Refining an antibody Fv against the RNA chaperone Hfq

The target is the RNA chaperone Hfq from Sphingomicrobium, possibly a single domain of it. Hfq proteins are best known for helping small regulatory RNAs pair with messenger RNAs in bacteria. The binder is an antibody Fv, a heavy-chain variable domain paired with a light-chain one. Residues are numbered sequentially along each chain as shown, not by an antibody numbering scheme.

Target sequence: MPDKPLDLQNKMLNHCRREGVAVSIYLLKGVRLQGTIGGFDPYVMTLKRDGQEQLIYKHGIATLTARIDAELLDGSGASGEGMQQAFLDRAVGQAVDAFLLSGVRLNGKLVAHDRYTVILDGGDGELQLIYKHALSSLSGARR

Starting design: VH: EVQLVESGGGLVQPGGSLRLSCAASGYTVKYSPIHWVRQAPGKGLEWVARVQLGLGSTSYNQKFKGRFTLSVDNSKNTAYLQMNSLRAEDTAVYYCARSIGDWWGQGTLVTVSS VL: DIQMTQSPSSLSASVGDRVTITCRSSQSLTYGSGYNDLHWYQQKPGKAPKLLIYTDNKLQSGVPSRFSGSGSGTDFTLTISSLQPEDFATYFCSQQQSGKQTFGQGTKVEIK

Backbone model:
């Protein structure tokens, strides 16, 4: 059952849909798609471009990027349990490196996380929503 | 501590022009969507237009087609609403609001009267 | 464009009453399972609107718990479970899609 206070993926997706914000979607195999979000549910989203709409399955997505203010995605960072939760909770607000299964390295400040995603602020004005199924590893704050 | 401050309202004759400003502060303003919403005396809320700070992308209510245009000055985190060919029915308080309206300015009055 | 219709346009109620206001849209506002993108605002005379409820049923920070939202598809309800003197105001619903927004015409709540 999804935890409503931690539904940050849906906040980001709905903000992009509602405001018509341009997004880039990177698929697991490296294909880049661009457009605006038409809608979404737990399993899929639609991407609109040039009067056309395509269905994209979330399990095939590695990352989604958009230019939005991180403050607009504020959610409760409610405590949870387990090693993943504890590690990620300590890393919020800190610089992290995320290594994708593809071998790509992403870096940025960890803004938030939920059951299925983490969100990085890359420092050049883009937020990166990363699906955990695409992550190989994530290292926390530098020592 | 978020603030949105409208300015530029006043009395103008029919056919005239005004430029309204919405200055955003009190947070790290970069890509905030800013919506203009107006309210005629005794009437409800009417959406006018929206601009995304930083990028300058816009959406307009078709009712105001060609008369109202938006622009931004990102160095001042300010959105502008240029209103041309004003009519008496454009008399209203003009608000700016962030995103879904989690923050609103206090409004600026535009009166169009001869 | 999506049309938003509120009812009633006005009502009178006593302190302590349960008040309901409805908002109907011309198209579904349900974007995914249980994700209803409909917002409620309160406006007092001479003041800017204030967000009460967002995304159908989520309470904005600082808003009393006597306010609640419900609904799906095209039909939505704002409920005030026990009306207080400070709730005398006009209430609006709204929706947004692709950077465009529509408001309902408003419901004036008078305490009597």
């Amino acid at each position: 059952m999804p935890d409503k206070p931690l539904d940050l993926q849906n906040k980001m997706l709905n903000h992009c849909r509602r405001e018509g914000v341009a997004v880039s979607i990177y698929l697991l195999k490296g294909v880049r798609l661009q457009g605006t979000i038409g809608g979404f549910d737990p399993y899929v989203m639609t991407l609109k471009r040039d009067g056309q709409e395509q269905l994209i399955y979330k399990h095939g997505i590695a990352t989604l990027t958009a230019r939005i203010d991180a403050e607009l995605l504020d959610g409760s960072g409610a405590s949870g349990e387990g090693m993943q939760q504890a590690f990620l909770d300590r890393a919020v607000g800190q610089a992290v490196d995320a290594f994708l299964l593809s071998g790509v390295r992403l870096n940025g400040k960890l803004v938030a996380h939920d059951r299925y995603t983490v969100i990085l602020d890359g420092g050049d004005g883009e937020l990166q929503l990363i699906y955990k199924h695409a992550l190989s590893s994530l290292s926390g704050a530098r020592r | 501590e978020v603030q949105l401050v409208e300015s530029g309202g006043g009395l103008v004759q029919p056919g005239g022009s005004l430029r309204l400003s919405c200055a955003a502060s009190g947070y790290t303003v970069k890509y905030s969507p800013i919506h203009w919403v107006r309210q005629a005396p005794g009437k409800g809320l009417e959406w006018v237009a929206r601009v995304q700070l930083g990028l300058g992308s816009t959406s307009y209510n078709q009712k105001f087609k060609g008369r109202f245009t938006l622009s931004v000055d990102n160095s001042k985190n300010t959105a502008y609403l240029q209103m041309n060919s004003l009519r008496a029915e454009d008399t209203a308080v003009y608000y700016c609001a962030r995103s879904i309206g989690d923050w609103w300015g206090q409004g600026t009055l535009v009166t169009v009267s001869s | 464009d999506i049309q938003m219709t509120q009812s009633p346009s006005s009502l009178s109620a006593s302190v302590g009453d349960r008040v309901t206001i409805t908002c109907r849209s011309s198209q579904s506002l349900t974007y995914g399972s249980g994700y209803n993108d409909l917002h409620w605002y309160q406006q007092k005379p001479g003041k800017a609107p204030k967000l009460l409820i967002y995304t159908d049923n989520k309470l904005q920070s600082g808003v009393p718990s006597r306010f609640s939202g419900s609904g799906s598809g095209t039909d939505f309800t704002l409920t005030i479970s026990s009306l207080q003197p400070e709730d005398f105001a006009t209430y609006f619903c709204s929706q947004q899609q692709s950077g465009k927004q529509t408001f309902g015409q408003g419901t004036k709540v008078e305490i009597k």

The structures and the effects on binding described here are all computed estimates, and no experiment has yet tested them.

In the starting model, the antibody sits over a target helix that includes Asn10, Asn14, His15, Arg17, Arg18 and Glu19, and reaches neighbouring loops around Ile68, Asp69 and Gly125. The light chain covers much of the helix. Its Asp37 forms salt bridges with target Arg17 and Arg18, its Tyr35 rests on Asn10 and Asn14, and the stretch from Gln96 to Gly99 lies along the two arginines. The heavy chain takes the other side. Its Arg50 pairs with target Glu19, and its Tyr31 reaches Arg67, Ile68, Asp69 and Gly125. The site therefore mixes basic and acidic patches, with a few greasy spots between them. Each mutant below is compared with the parent, meaning the best design so far.

The first mutant carries the edit light-chain Gln96 to Ile, and its predicted binding is about the same as the parent's. In the parent, Gln96 rests on target Arg18 while its backbone hydrogen-bonds to Arg17. Ile96 still lies against Arg18, but the backbone bond is gone. On the heavy chain, Tyr31 loses its hydrogen bond to Arg67, while Arg98 and Ser99 gain packing on Glu71 and Leu72. These small losses and gains may roughly cancel. The parent is kept.

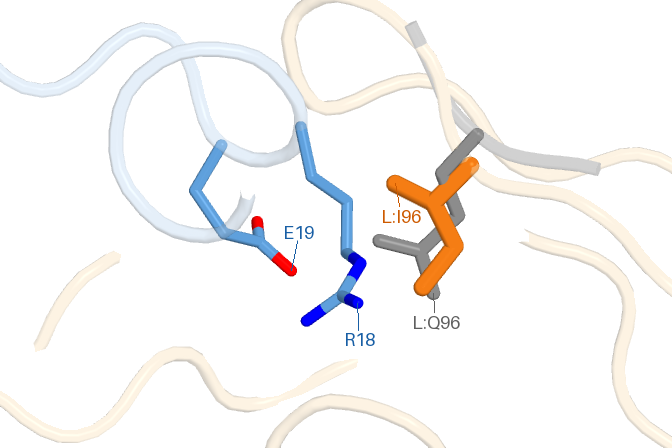
Light-chain Gln96 to Ile, with the old side chain in gray, the new one in orange and target residues Arg18 and Glu19 in blue. Each close-up shows one of several predicted models, with close polar atoms joined by dashes; the discussion ignores those that don't recur across predictions.

Next comes heavy-chain Tyr27 to Asp, an edit that leaves the modelled interface neither better nor worse overall. Tyr27 sits at the rim and only grazes target Glu71, and Asp27 does the same. Elsewhere, heavy-chain Tyr31 gains a hydrogen bond to the backbone of Asp124, and Pro33 loses its packing on His15. With so little contact at position 27, the swap probably has little to act on, even though it places an acid near an acid. The parent stays.

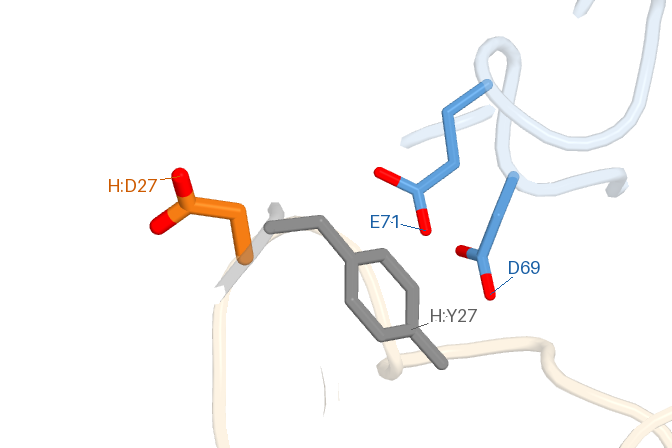
Heavy-chain Tyr27 to Asp, beside target residues Asp69 and Glu71.

Light-chain Gln97 to Glu gives a mutant with no clear change in predicted binding. Gln97 hydrogen-bonds to target Arg17 and packs against it. Glu97 replaces both contacts with a salt bridge to the same arginine, and heavy-chain Ser99 newly touches Leu72. An acid facing a base is sensible chemistry, but here the added charge may only make up for what the glutamine already provided. The parent is unchanged.

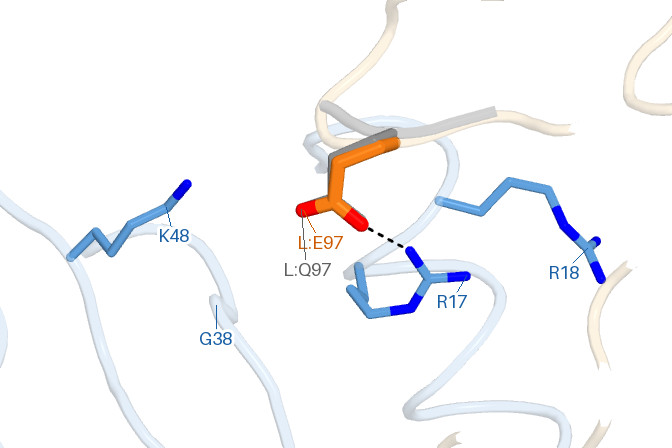
Light-chain Gln97 to Glu, with target residues Arg17, Arg18, Gly38 and Lys48.

The following mutant combines two neighbouring edits, heavy-chain Lys30 to Leu and Tyr31 to Ile, and is predicted to bind far more weakly. In the parent, the backbone of Lys30 hydrogen-bonds to target Asp69. Tyr31 does much more, packing on Arg67, Ile68 and Gly125 while hydrogen-bonding to Arg67, to Asp69 through its own backbone, and to the backbone of Gly125. For the mutant, the model finds no placement reliable enough to read contacts from. One plausible reason is that isoleucine offers neither the ring nor the hydroxyl of tyrosine, but the two edits cannot be separated. The parent is retained.

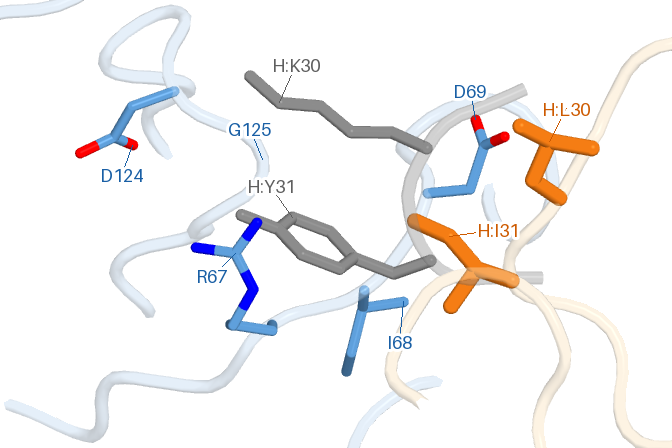
Heavy-chain Lys30 to Leu and Tyr31 to Ile, near target residues Arg67, Ile68, Asp69, Asp124 and Gly125.

With heavy-chain Pro33 to Phe, the modelled interface improves. Pro33 packs on target His15 and Glu19; Phe33 keeps both contacts and adds Val21. The gain comes despite losses nearby, since heavy-chain Tyr31 gives up its hydrogen bond to Arg67 and Arg98 its salt bridge with Glu71. The larger aromatic side chain probably helps by covering more of this partly greasy patch. This mutant becomes the parent, so Phe33 is carried forward.

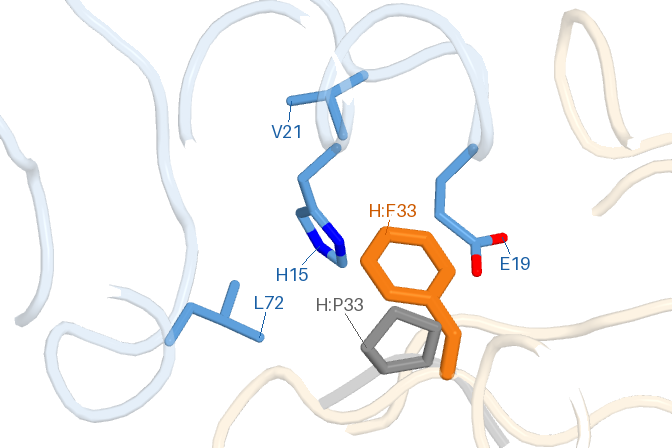
Heavy-chain Pro33 to Phe, facing target residues His15, Glu19, Val21 and Leu72.

Heavy-chain Arg50 to Gln is the edit in the next mutant, which is predicted to bind about as well as the parent. Arg50 has two links to target Glu19, a hydrogen bond to its backbone and a salt bridge with its side chain. Gln50 keeps the first and loses the second. The surviving polar contact may be enough here, so the salt bridge looks less valuable than its charges suggest. Arg50 remains in the parent.

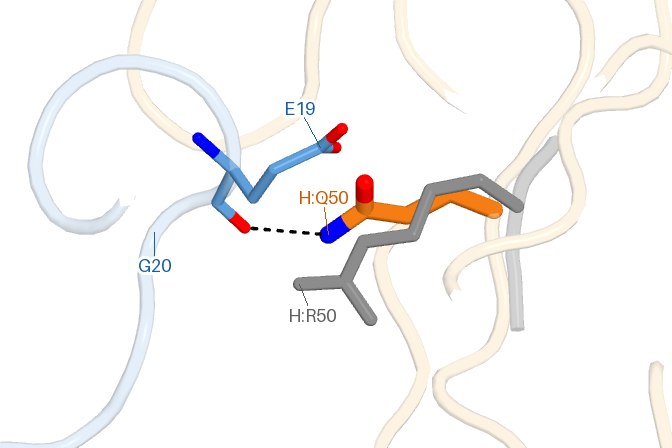
Heavy-chain Arg50 to Gln, with target residues Glu19 and Gly20.

At the same position, heavy-chain Arg50 to Tyr is predicted to destabilize the complex. Tyr50 also keeps the hydrogen bond to the backbone of Glu19 and loses the salt bridge, while heavy-chain Ser99 gains a hydrogen bond to Glu19. Since glutamine loses the same salt bridge without harm, that loss alone does not explain the result. The bulky ring may simply fit less well, though the contacts do not show this. The parent keeps Arg50.

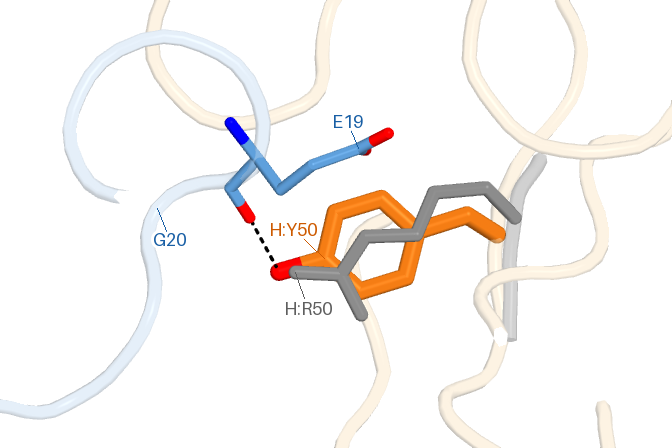
Heavy-chain Arg50 to Tyr, with target residues Glu19 and Gly20.

Heavy-chain Thr28 to Ser then yields a mutant whose predicted binding is level with the parent's. Thr28 hydrogen-bonds to target Glu71 and packs on it, whereas Ser28 makes only slight contact with Asp69 and Glu71. Serine keeps the hydroxyl but lacks the methyl group, which may account for the thinner packing. The lost contacts seem to matter little in this setting, and Thr28 stays.

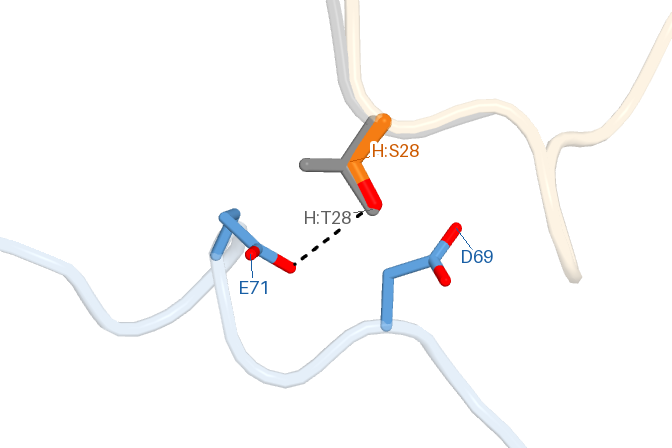
Heavy-chain Thr28 to Ser, near target residues Asp69 and Glu71.

Light-chain Gly34 to Glu leaves predicted binding essentially where it was. Neither the glycine nor the glutamate holds a lasting contact with the target. The one noted difference is next door, where light-chain Tyr35 gains packing on Lys11. A side chain that does not engage the target has little direct means of changing binding, which fits the flat result. The parent continues as before.

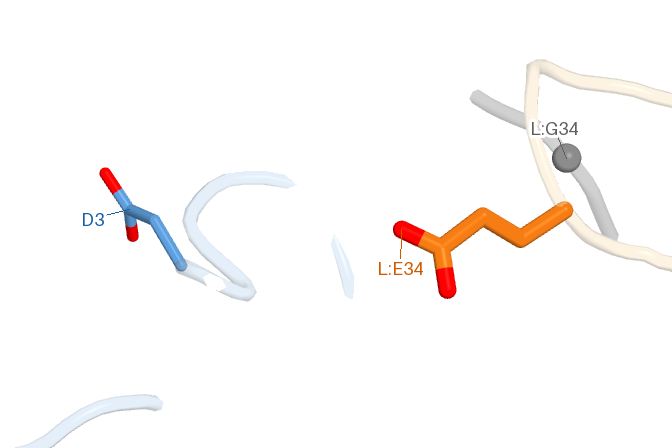
Light-chain Gly34 to Glu, with target residue Asp3.

The mutant with light-chain Ser98 to Asn also matches the parent in predicted binding. Ser98 joins the target through hydrogen bonds between its backbone and the backbones of Arg17 and Arg18, and Asn98 preserves them. Because the listed contacts do not involve the side chain, changing it probably costs little. Ser98 is retained.

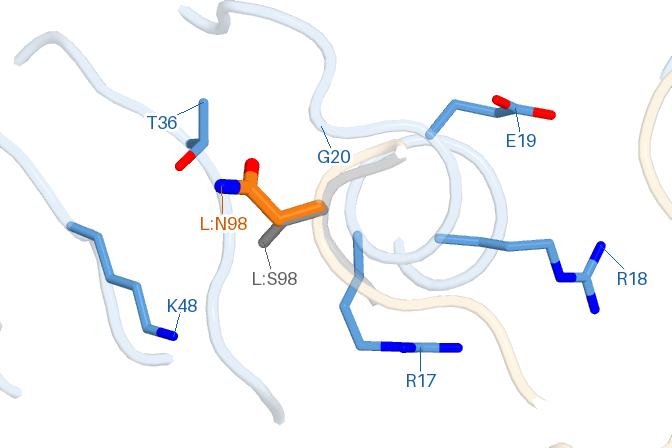
Light-chain Ser98 to Asn, around target residues Arg17, Arg18, Glu19, Gly20, Thr36 and Lys48.

Light-chain Gln96 to Gly is predicted to stabilize the complex. In this parent, the Gln96 side chain packs on target Arg18 and hydrogen-bonds to the Arg18 backbone and to Glu19. Gly96 gives up all of that, keeping only its backbone hydrogen bond to Arg17. In exchange, heavy-chain Tyr31 regains a hydrogen bond to Arg67, and light-chain Tyr31 gains one to Arg17. Removing the side chain may relieve crowding and let its neighbours settle, a reading consistent with the flat result for the bulky isoleucine. Gly96 joins Phe33 in the new parent.

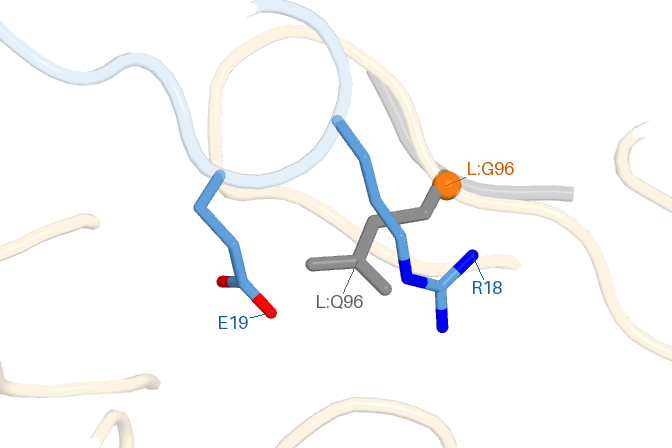
Light-chain Gln96 to Gly, next to target residues Arg18 and Glu19.

Another paired mutant, heavy-chain Lys30 to Tyr with Tyr31 to Met, shows a severe predicted loss of binding. Here the parent's Lys30 has only marginal contact with target Asp69 and Gly125, while Tyr31 packs on Arg67, Ile68 and Gly125 and hydrogen-bonds to Arg67 and, through its backbone, to Asp69. Once again the model cannot place the mutant dependably, so no new contacts can be described. Methionine, like isoleucine, lacks the aromatic ring and hydroxyl, which may be the problem, but position 30 changes too. The parent is untouched.

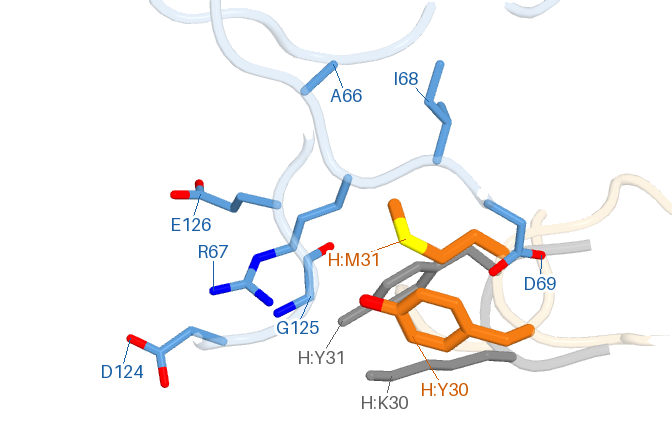
Heavy-chain Lys30 to Tyr and Tyr31 to Met, laid onto the earlier design's pose, with target residues including Arg67, Ile68, Asp69 and Gly125.

One edit on each chain, heavy-chain Leu55 to Val and light-chain Ser33 to Asp, makes up the next mutant, and the modelled interface improves. Val55 packs on target Arg67 just as Leu55 did. Ser33 only brushes the target, whereas Asp33 packs on Leu6 and hydrogen-bonds to Asn10. Heavy-chain Tyr31 loses its hydrogen bond to Arg67. The new polar contact with Asn10 may contribute, but nothing isolates either edit. Both go into the new parent.

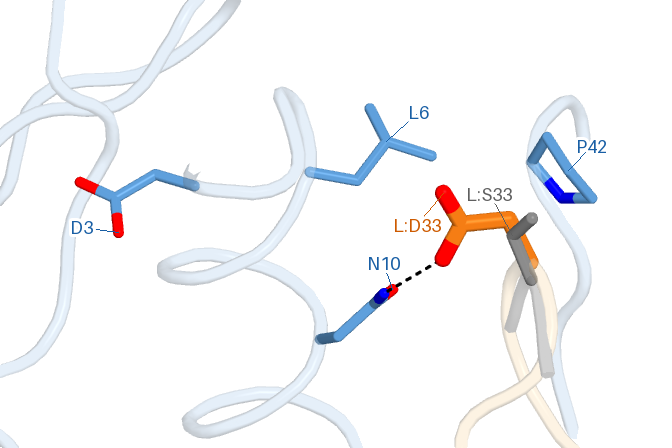
The light-chain Ser33 to Asp half of the paired mutant, with target residues Asp3, Leu6, Asn10 and Pro42.

Heavy-chain Thr28 to Ser returns, now together with light-chain Gly96 to Gln, and this mutant is predicted to bind much more weakly. Ser28 keeps its backbone hydrogen bond to target Glu71 and packing there, and hydrogen-bonds to Asp69 instead of Glu71. Gln96 keeps the backbone bond to Arg17 and again packs on Arg18. Light-chain Tyr31, however, loses its hydrogen bond to Arg17 and its packing on Phe40, and Asp33 trades Leu6 for Pro42. The restored bulk at position 96 may disturb these neighbours, but the contacts do not account for so large a drop, and the edits are not separated. The parent stands.

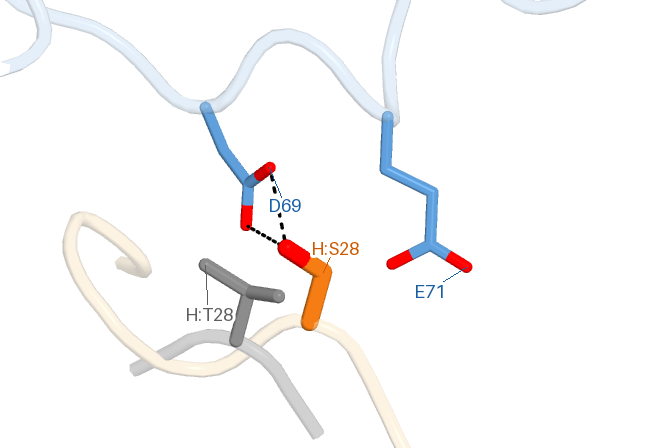
The heavy-chain Thr28 to Ser half of the paired mutant, with target residues Asp69 and Glu71.

The best design overall is therefore that parent, with heavy-chain Phe33 and Val55 and light-chain Asp33 and Gly96. It is predicted to bind far more tightly than the starting design.

Final design: VH: EVQLVESGGGLVQPGGSLRLSCAASGYTVKYSFIHWVRQAPGKGLEWVARVQLGVGSTSYNQKFKGRFTLSVDNSKNTAYLQMNSLRAEDTAVYYCARSIGDWWGQGTLVTVSS VL: DIQMTQSPSSLSASVGDRVTITCRSSQSLTYGDGYNDLHWYQQKPGKAPKLLIYTDNKLQSGVPSRFSGSGSGTDFTLTISSLQPEDFATYFCSQGQSGKQTFGQGTKVEIK

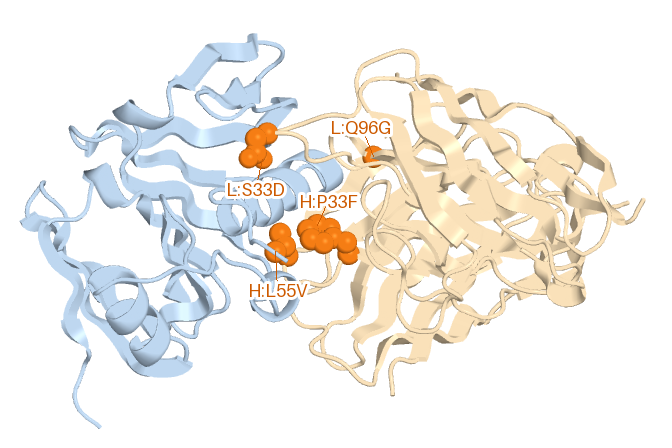
The whole final complex, with the target in pale blue, the binder in pale orange and the side chains that differ from the start as orange spheres.

What does this target want from a binder? Around Arg67, Ile68, Asp69 and Gly125, the predictions favor keeping heavy-chain Tyr31, an aromatic residue that can also hydrogen-bond. Both mutants that replace it fare far worse, though Lys30 changes in each. Over His15, Glu19 and Val21, they favor a large aromatic at heavy-chain position 33, where phenylalanine outdoes proline.

Facing Glu19, heavy-chain position 50 suits arginine or glutamine, and tyrosine is best avoided. Beside Arg17 and Arg18, light-chain position 97 accepts glutamine or glutamate, and position 98 works through its backbone, so serine and asparagine do equally well. At light-chain position 96, glycine is favored over glutamine, and isoleucine offers no advantage over glutamine. Bringing glutamine back coincides with a large loss, but alongside Thr28 to Ser, an edit that is neutral alone in an earlier parent.

Light-chain Asp33, near Leu6 and Asn10, and heavy-chain Val55, on Arg67, are favored only as a pair. Light-chain Asp37, with its salt bridges to Arg17 and Arg18, looks worth keeping, but no mutant tests it. Heavy-chain position 27 and light-chain position 34 tolerate the changes tried, and offer little to gain from them. The broader lesson is that a longer list of contacts does not guarantee tighter predicted binding.